# Side-chain substitutions in a minibinder against gamma carboxymuconolactone decarboxylase

Target, gamma carboxymuconolactone decarboxylase (possibly a single domain): MNEQDLYERGLDVRRDVLGAEYVDSGLAEADDFMMTFQRAVTELAWGYAWSRPGLDRTTRAILTLGILAGLGRHQELGIYTKGAIRNGVTIDEIKEILVHVTAYCGTPAGRQAFLAAHGSLKEAGALP

Starting minibinder, 88 residues: SEEEKKKEVKEQQIIDLERIIAMENYNALQISKLIDIAKKILSYFDEFKEEFEKILEELEELYADAKNADMERVKELAKEMLELVRKL

Here is the predicted structure of the unmutated complex.
């Protein structure tokens, strides 16, 4: 697969998972400097890692939520929480993922991850 | 190839639609995903164009006022779309 095919595959997957409007807005805002990053993430994360057949997209979404929560990437955690829900991950599953993060990364990290996901879910109307 | 890409797109949309249809509760995020699916199908396939365009229009109307949207209708549209995609 050449670089153009990797990018195009990555963009398709990225739009499927995170939402076309969100992805397109980020790309439209990118200048030449930021496009170096946008191309890299689209190819490496989405064209390569997410496109591998060994785990389905739901499993990859769950894994990615755990990584972002554990690293304290709360803005991205909110975005990926909405991505996961739009693609069929349940609220109960989100809770289970974050309980696991709390156990392995500590209660302060878990608290902040819960708060970020909670805010994203309320914004999306997925919680009462 | 273009034919291999079409096959991959079709198969993934079936997976995504089945997953959405299986959900018990819907909100604006499901409508948004279904809109993305319809648009992607329309970009890759010519079959059933009018049917997919009608579904897309109704989804966009529902999405414009998602908090008041009839979510049972959203699920019906997802099922209609799945039936059409399977025929591609």
């Amino acid at each position: 697969m050449n670089e153009q095919d990797l990018y195009e595959r990555g963009l398709d997957v990225r739009r499927d998972v995170l939402g076309a409007e969100y992805v397109d807005s980020g790309l439209a805002e990118a200048d030449d400097f930021m496009m170096t990053f946008q191309r890299a993430v689209t190819e490496l994360a989405w064209g390569y890692a997410w496109s591998r057949p060994g785990l389905d997209r739901t499993t990859r979404a769950i894994l990615t939520l755990g990584i972002l929560a554990g690293l304290g990437r709360h803005q991205e955690l909110g975005i990926y929480t909405k991505g996961a829900i739009r693609n069929g991950v349940t609220i109960d599953e989100i809770k289970e993922i974050l309980v696991h993060v709390t156990a392995y990364c500590g209660t302060p990290a878990g608290r902040q991850a819960f708060l970020a996901a909670h805010g994203s879910l309320k914004e999306a109307g997925a919680l009462p | 190839s273009e034919e291999e890409k079409k096959k991959e797109v079709k198969e993934q949309q079936i997976i995504d639609l089945e997953r959405i249809i299986a959900m018990e509760n819907y909100n604006a995020l499901q409508i948004s995903k279904l809109i993305d699916i319809a648009k992607k199908i329309l970009s890759y396939f010519d079959e059933f164009k009018e049917e997919f365009e009608k579904i897309l229009e109704e989804l966009e109307e529902l999405y414009a006022d998602a908090k008041n949207a009839d979510m049972e209708r959203v699920k019906e549209l997802a099922k209609e779309m799945l039936e059409l995609v399977r025929k591609l």

The site was mostly helical. On the target it comprised a charged stretch including Arg9, Asp12 and Asp16, a patch around Arg57 and Thr58, the segment from Lys82 to Gly88, and the C-terminal residues Ala124 to Ala126. The binder approached it with helix 1, helix 2 and the loop between them. All structures and binding effects described here were computed, and none was measured. Each mutant carried one new substitution and was compared with the incumbent, the best design up to that point.

## The later turns of helix 1

Changing binder Ile20 to Phe seemingly gave a lower predicted affinity than that of the starting design. The isoleucine had only grazed target Arg86, and the larger ring found no stable partner. Binder Lys33 also came close to target Arg57, a pairing of positive charges that may have contributed to the decline.

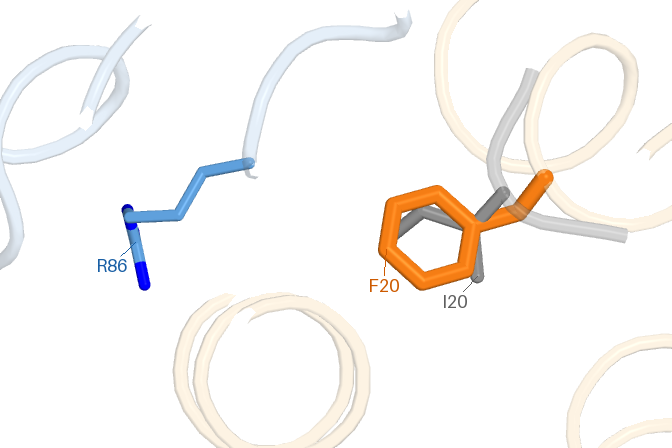
Binder Ile20 to Phe near target Arg86, with the old side chain in gray, the new one in orange and target residues in blue. Here and below, any dashes link polar atoms that lie close in one sampled model; the description keeps to bonds found in a majority of the models.

When binder Asp16 was changed to Glu, binding was predicted to weaken. The aspartate lay near the like charge of the target's own Asp16. Glutamate, one methylene longer, formed a salt bridge with target Arg57 but kept that unfavorable neighbor, and binder Gln30 lost its hydrogen bond to the backbone of target Ile85. The new ion pair apparently did not make up for the loss.

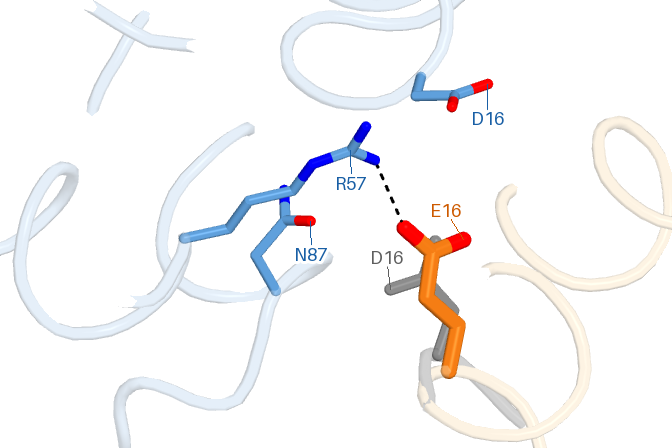
Binder Asp16 to Glu, with target Asp16, Arg57 and Asn87.

## The binding face of helix 2

All told, the binder Leu29 to Val mutant was predicted to bind far more weakly. Leucine had packed against target Lys82, Ile85, Arg86 and Ala124, whereas the mutant could not be placed on the target with confidence. Valine is also hydrophobic, but it is shorter and branches next to the backbone, so it probably could not fill the same space.

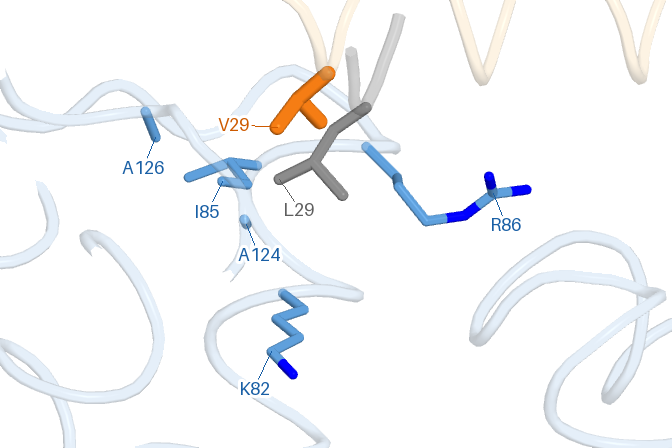
Binder Leu29 to Val, with target Lys82, Ile85, Arg86, Ala124 and Ala126.

Per the model, changing binder Asp36 to Tyr probably impaired recognition severely. The aspartate had formed a salt bridge with target Arg86, rested against target Ala20 and hydrogen-bonded to that residue's backbone. With tyrosine, no reliable complex emerged. A bulky, neutral ring would forfeit the ion pair and might also crowd this spot.

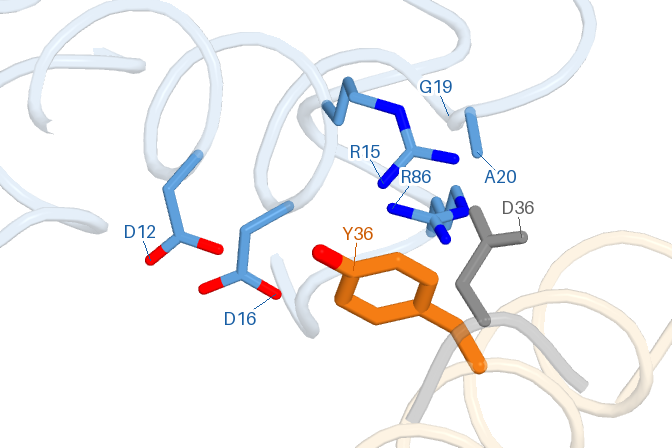
Binder Asp36 to Tyr, with target Asp12, Arg15, Asp16, Gly19, Ala20 and Arg86.

For binder Asp36 to Ser, the predicted binding outlook was likely negative. Serine hydrogen-bonded to target Arg86 but gave up the salt bridge and the contacts with target Ala20. Binder Lys40 also lost its hydrogen bond to the backbone of target Asp12, although the like-charge approach between binder Asp16 and target Asp16 disappeared. Serine did less harm than tyrosine, suggesting that the position favored both compactness and a negative charge.

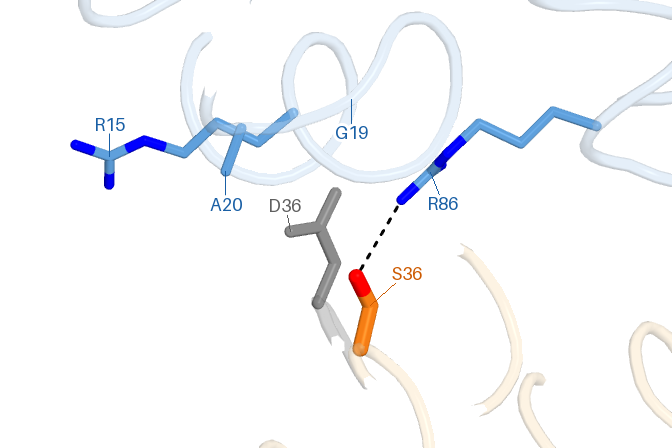
Binder Asp36 to Ser, with target Arg15, Gly19, Ala20 and Arg86.

## Helix 1 and the adjoining loop

As a result of changing binder Lys5 to Phe, predicted affinity was gained. Lysine had formed a salt bridge with target Asp12, while phenylalanine packed against both that residue and target Arg9. Charged side chains have nonpolar stems on which a ring can rest, and such packing may have been worth more than an ion pair at the edge of the interface. This mutant became the incumbent.

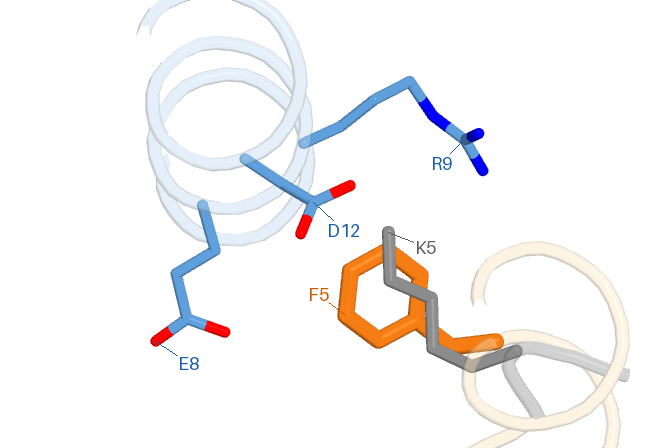
Binder Lys5 to Phe, with target Glu8, Arg9 and Asp12.

With binder Met23 changed to Glu, predicted affinity appeared far lower than the incumbent's. The methionine, in the loop, had lain against target Gly88, and the mutant had no dependable binding mode. Glycine leaves its backbone open to a flexible, nonpolar neighbor. A carboxylate there would probably shed water without finding a compensating charge.

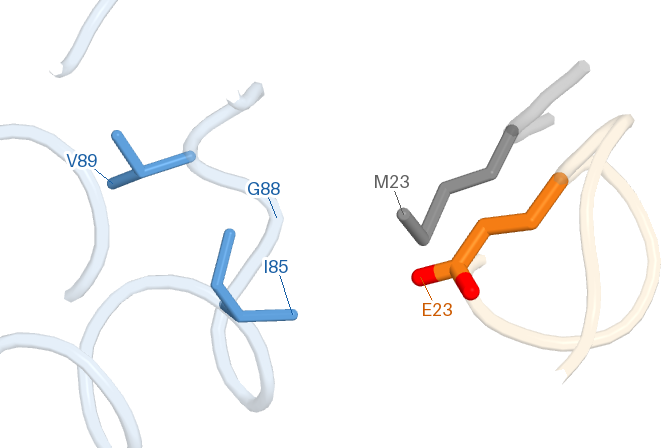
Binder Met23 to Glu, with target Ile85, Gly88 and Val89.

When binder Ile20 to Phe was introduced again, now alongside Phe5, binding was predicted to weaken sharply. The ring once more replaced a marginal contact with target Arg86 and made no lasting one of its own. Binder Ser32 gained a hydrogen bond to that arginine, but binder Met23 no longer packed against target Gly88, nor binder Lys33 against target Asn87. In both backgrounds, the added bulk seemed to disturb other contacts.

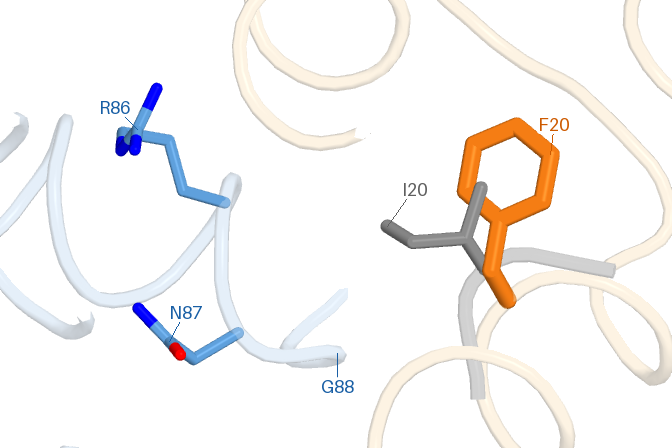
Binder Ile20 to Phe in the Phe5 background, with target Arg86, Asn87 and Gly88.

On balance, the binder Glu8 to Lys mutant was predicted to bind about as well as the incumbent, which was retained. The charge reversal removed a salt bridge with target Arg9, and lysine made no persistent contact in its place. That ion pair evidently contributed little, as is common where water competes for the charges.

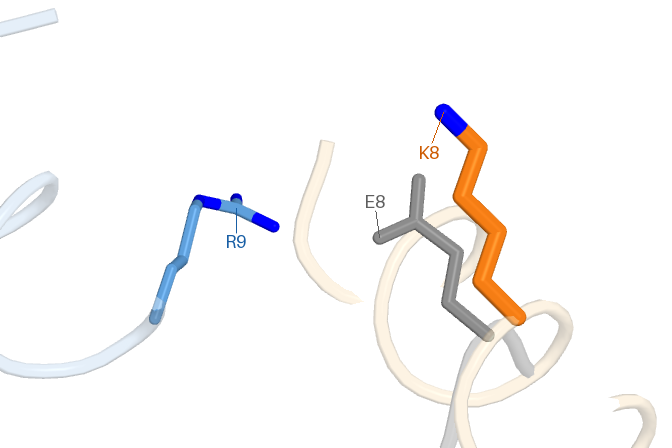
Binder Glu8 to Lys, with target Arg9.

According to the model, changing binder Arg19 to Gln probably impaired recognition greatly. In the incumbent, the arginine hydrogen-bonded to target Thr58, and in the starting design it had also paired with target Asp56. The mutant's placement was uncertain. Glutamine can donate hydrogen bonds too, so the missing feature may have been arginine's reach or its charge.

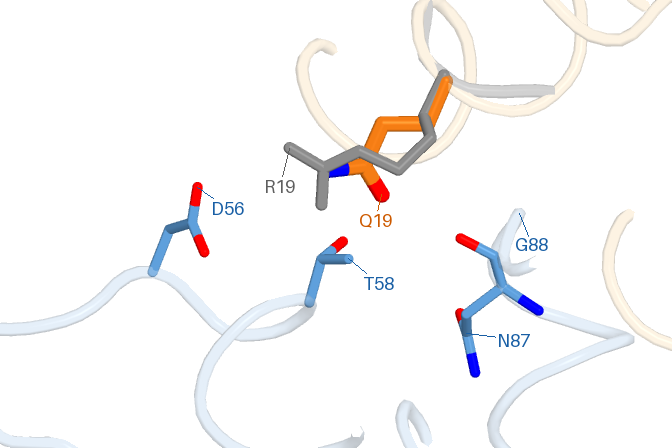
Binder Arg19 to Gln, laid onto the earlier design's pose, with target Asp56, Thr58, Asn87 and Gly88.

## Helix 2 and the binder's N-terminal end

For binder Ala28 to Val, the predicted binding outlook was likely positive. Alanine had scarcely reached target Ala124, whereas valine packed against target Gly125. Neighboring binder Leu29 shifted its contact from target Ala124 to Ala126. A modestly larger nonpolar side chain seemed to fit the target's C-terminal residues more closely, and Val28 joined Phe5 in the incumbent.

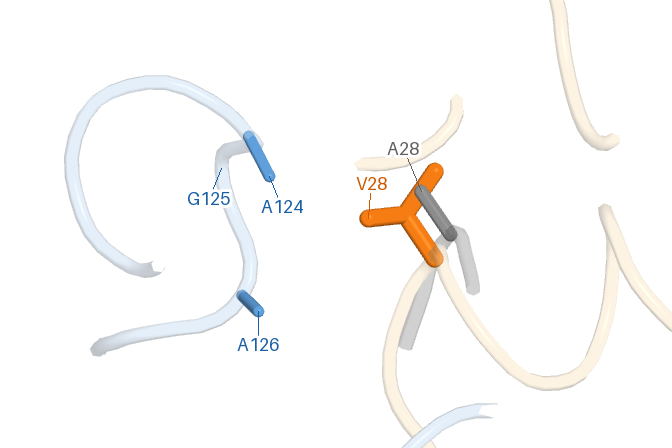
Binder Ala28 to Val, with target Ala124, Gly125 and Ala126.

As a result of changing binder Phe5 to Ser, predicted affinity was lost. Serine kept none of the ring's packing against target Arg9 and Asp12, and the salt bridge between binder Glu8 and target Arg9 also vanished. Since that bridge had seemed dispensable, the lost packing was the likelier cause.

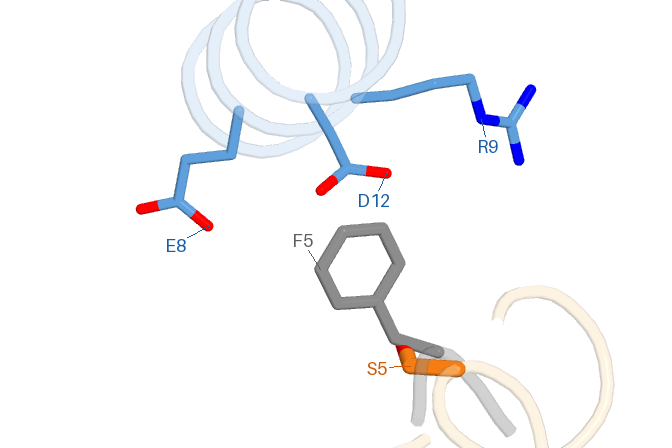
Binder Phe5 to Ser, with target Glu8, Arg9 and Asp12.

The binder Lys33 to Glu mutant seemingly had a far lower predicted affinity than the incumbent. Lysine had hydrogen-bonded to target Asn87 and the backbone of target Asp16 while packing against target Arg86 and Asn87. Its closeness to the positive arginine might have suggested an acid here, yet glutamate yielded no credible complex. A shorter side chain that cannot donate hydrogen bonds presumably failed to sustain this network.

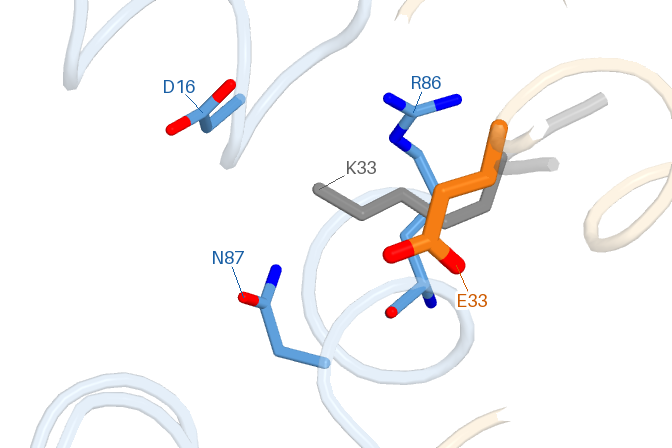
Binder Lys33 to Glu, with target Asp16, Arg86 and Asn87.

When binder Ser32 was changed to Asn, binding was predicted to improve. Serine had made only glancing contact with target Arg86, and asparagine hydrogen-bonded to it. The longer side chain probably brought an acceptor within easier reach of the guanidinium group. Although binder Phe5 stopped packing against target Arg9, the mutant became the incumbent, carrying Phe5, Val28 and Asn32.

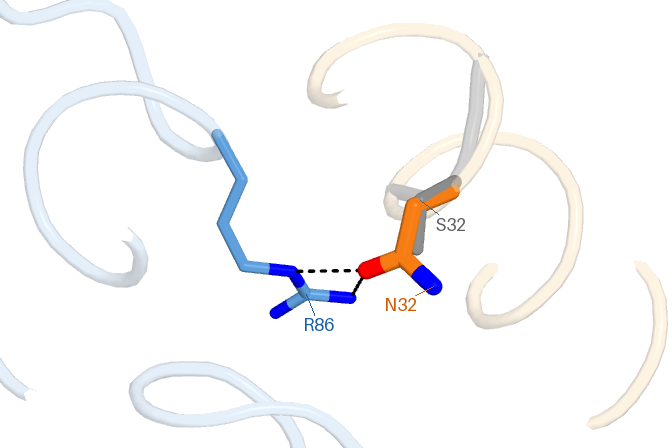
Binder Ser32 to Asn, with target Arg86.

Overall, the binder Lys40 to Asn mutant was predicted to bind much more weakly. Lysine had formed salt bridges with target Asp12 and Asp16 and a hydrogen bond to the backbone of the former. Asparagine, short and neutral, hardly reached either. Unlike the ion pair at binder position 8, these charge contacts appeared central to the interface.

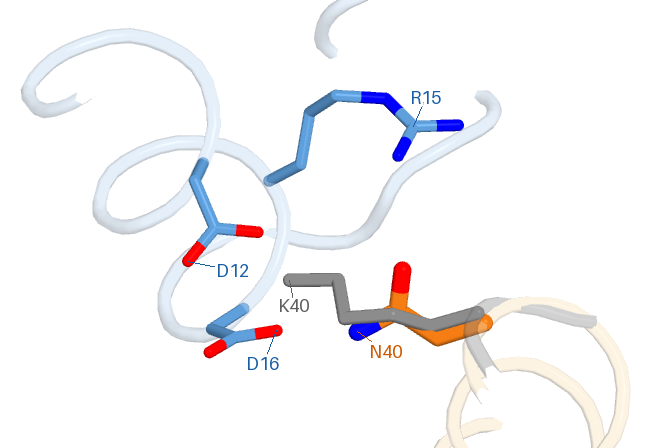
Binder Lys40 to Asn, with target Asp12, Arg15 and Asp16.

## The flanks of the interface

Per the model, changing binder Phe5 to Asp probably impaired recognition. The ring had rested against target Asp12, while aspartate made no stable contact and may have been repelled by it. Binder Arg19 regained its salt bridge with target Asp56, but binder Val28 lost its packing against target Gly125. As with serine, a small polar side chain seemed unable to replace the ring's surface.

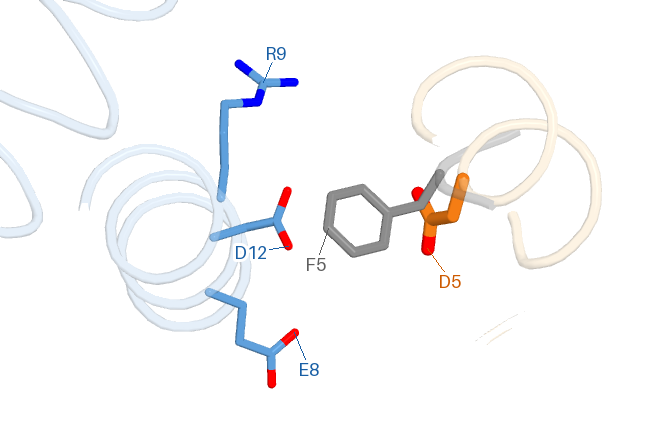
Binder Phe5 to Asp, with target Glu8, Arg9 and Asp12.

For binder Leu29 to Ser, the predicted binding outlook was strongly negative. Leucine had been seated among target Lys82, Ile85, Arg86 and Ala126, and the mutant had no trustworthy placement. Together with the valine result, this suggested that the position needed leucine's length as well as its nonpolar character.

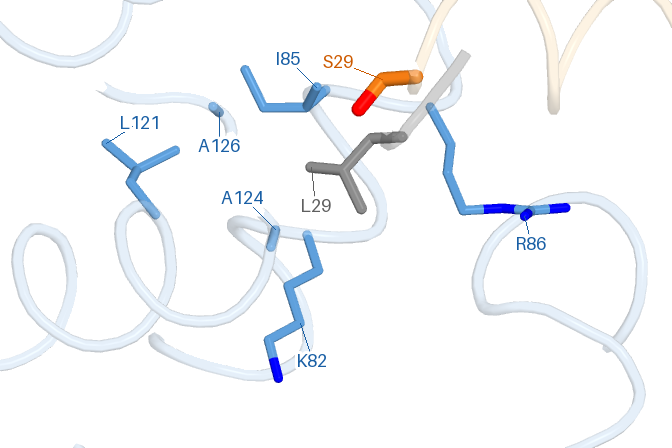
Binder Leu29 to Ser, with target Lys82, Ile85, Arg86, Leu121, Ala124 and Ala126.

As a result of changing binder Arg19 to Tyr, much of the predicted affinity was lost. In this incumbent, arginine hydrogen-bonded to target Thr58 and packed against target Asn87 and Gly88. The tyrosine mutant could not be positioned reliably. Neither a neutral amide nor a large aromatic had replaced arginine, which pointed to a need for a long, flexible, positively charged side chain.

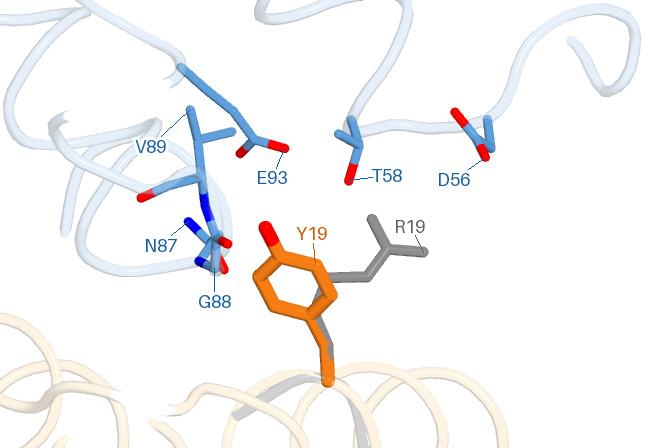
Binder Arg19 to Tyr, laid onto the earlier design's pose, with target Asp56, Thr58, Asn87, Gly88, Val89 and Glu93.

## The interface as a whole

The best design combined Lys5 to Phe, Ala28 to Val and Ser32 to Asn. It was predicted to bind far better than the starting design, with a confidently modelled interface.

Final sequence: SEEEFKKEVKEQQIIDLERIIAMENYNVLQINKLIDIAKKILSYFDEFKEEFEKILEELEELYADAKNADMERVKELAKEMLELVRKL

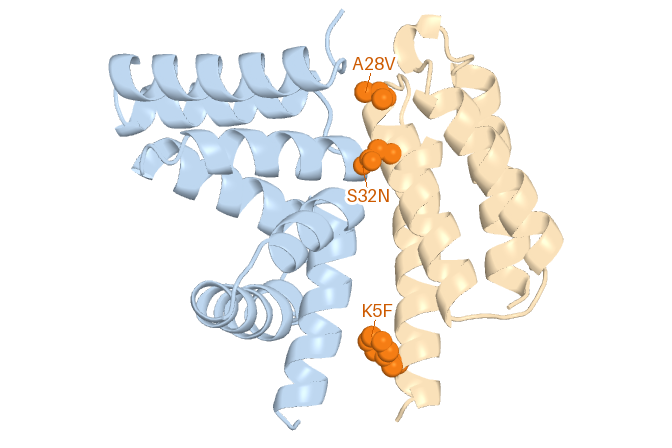
The final complex, with the target in pale blue, the binder in pale orange and the side chains that differ from the start as orange spheres.

The predictions favored an interface carried by binder Leu29, seated against the target's Lys82 to Arg86 segment, and binder Met23, covering target Gly88. Around these nonpolar contacts they favored long, positive side chains: binder Arg19 at target Thr58, binder Lys33 at target Asn87, and binder Lys40 at target Asp12 and Asp16. Target Arg86 was best served by a compact acid at binder position 36 and an amide at position 32. At the margins, an aromatic ring at binder position 5 and a valine at position 28 added useful packing, while position 8 tolerated charge reversal.

The predictions disfavored shortening binder Leu29, placing an acid at binder positions 5, 23 or 33, and removing the charge at 19, 36 or 40. They also disfavored aromatic bulk at binder positions 19, 20 and 36, and a longer acid at 16. The modelled gains all came from improving peripheral or marginal contacts while keeping the central side chains in place.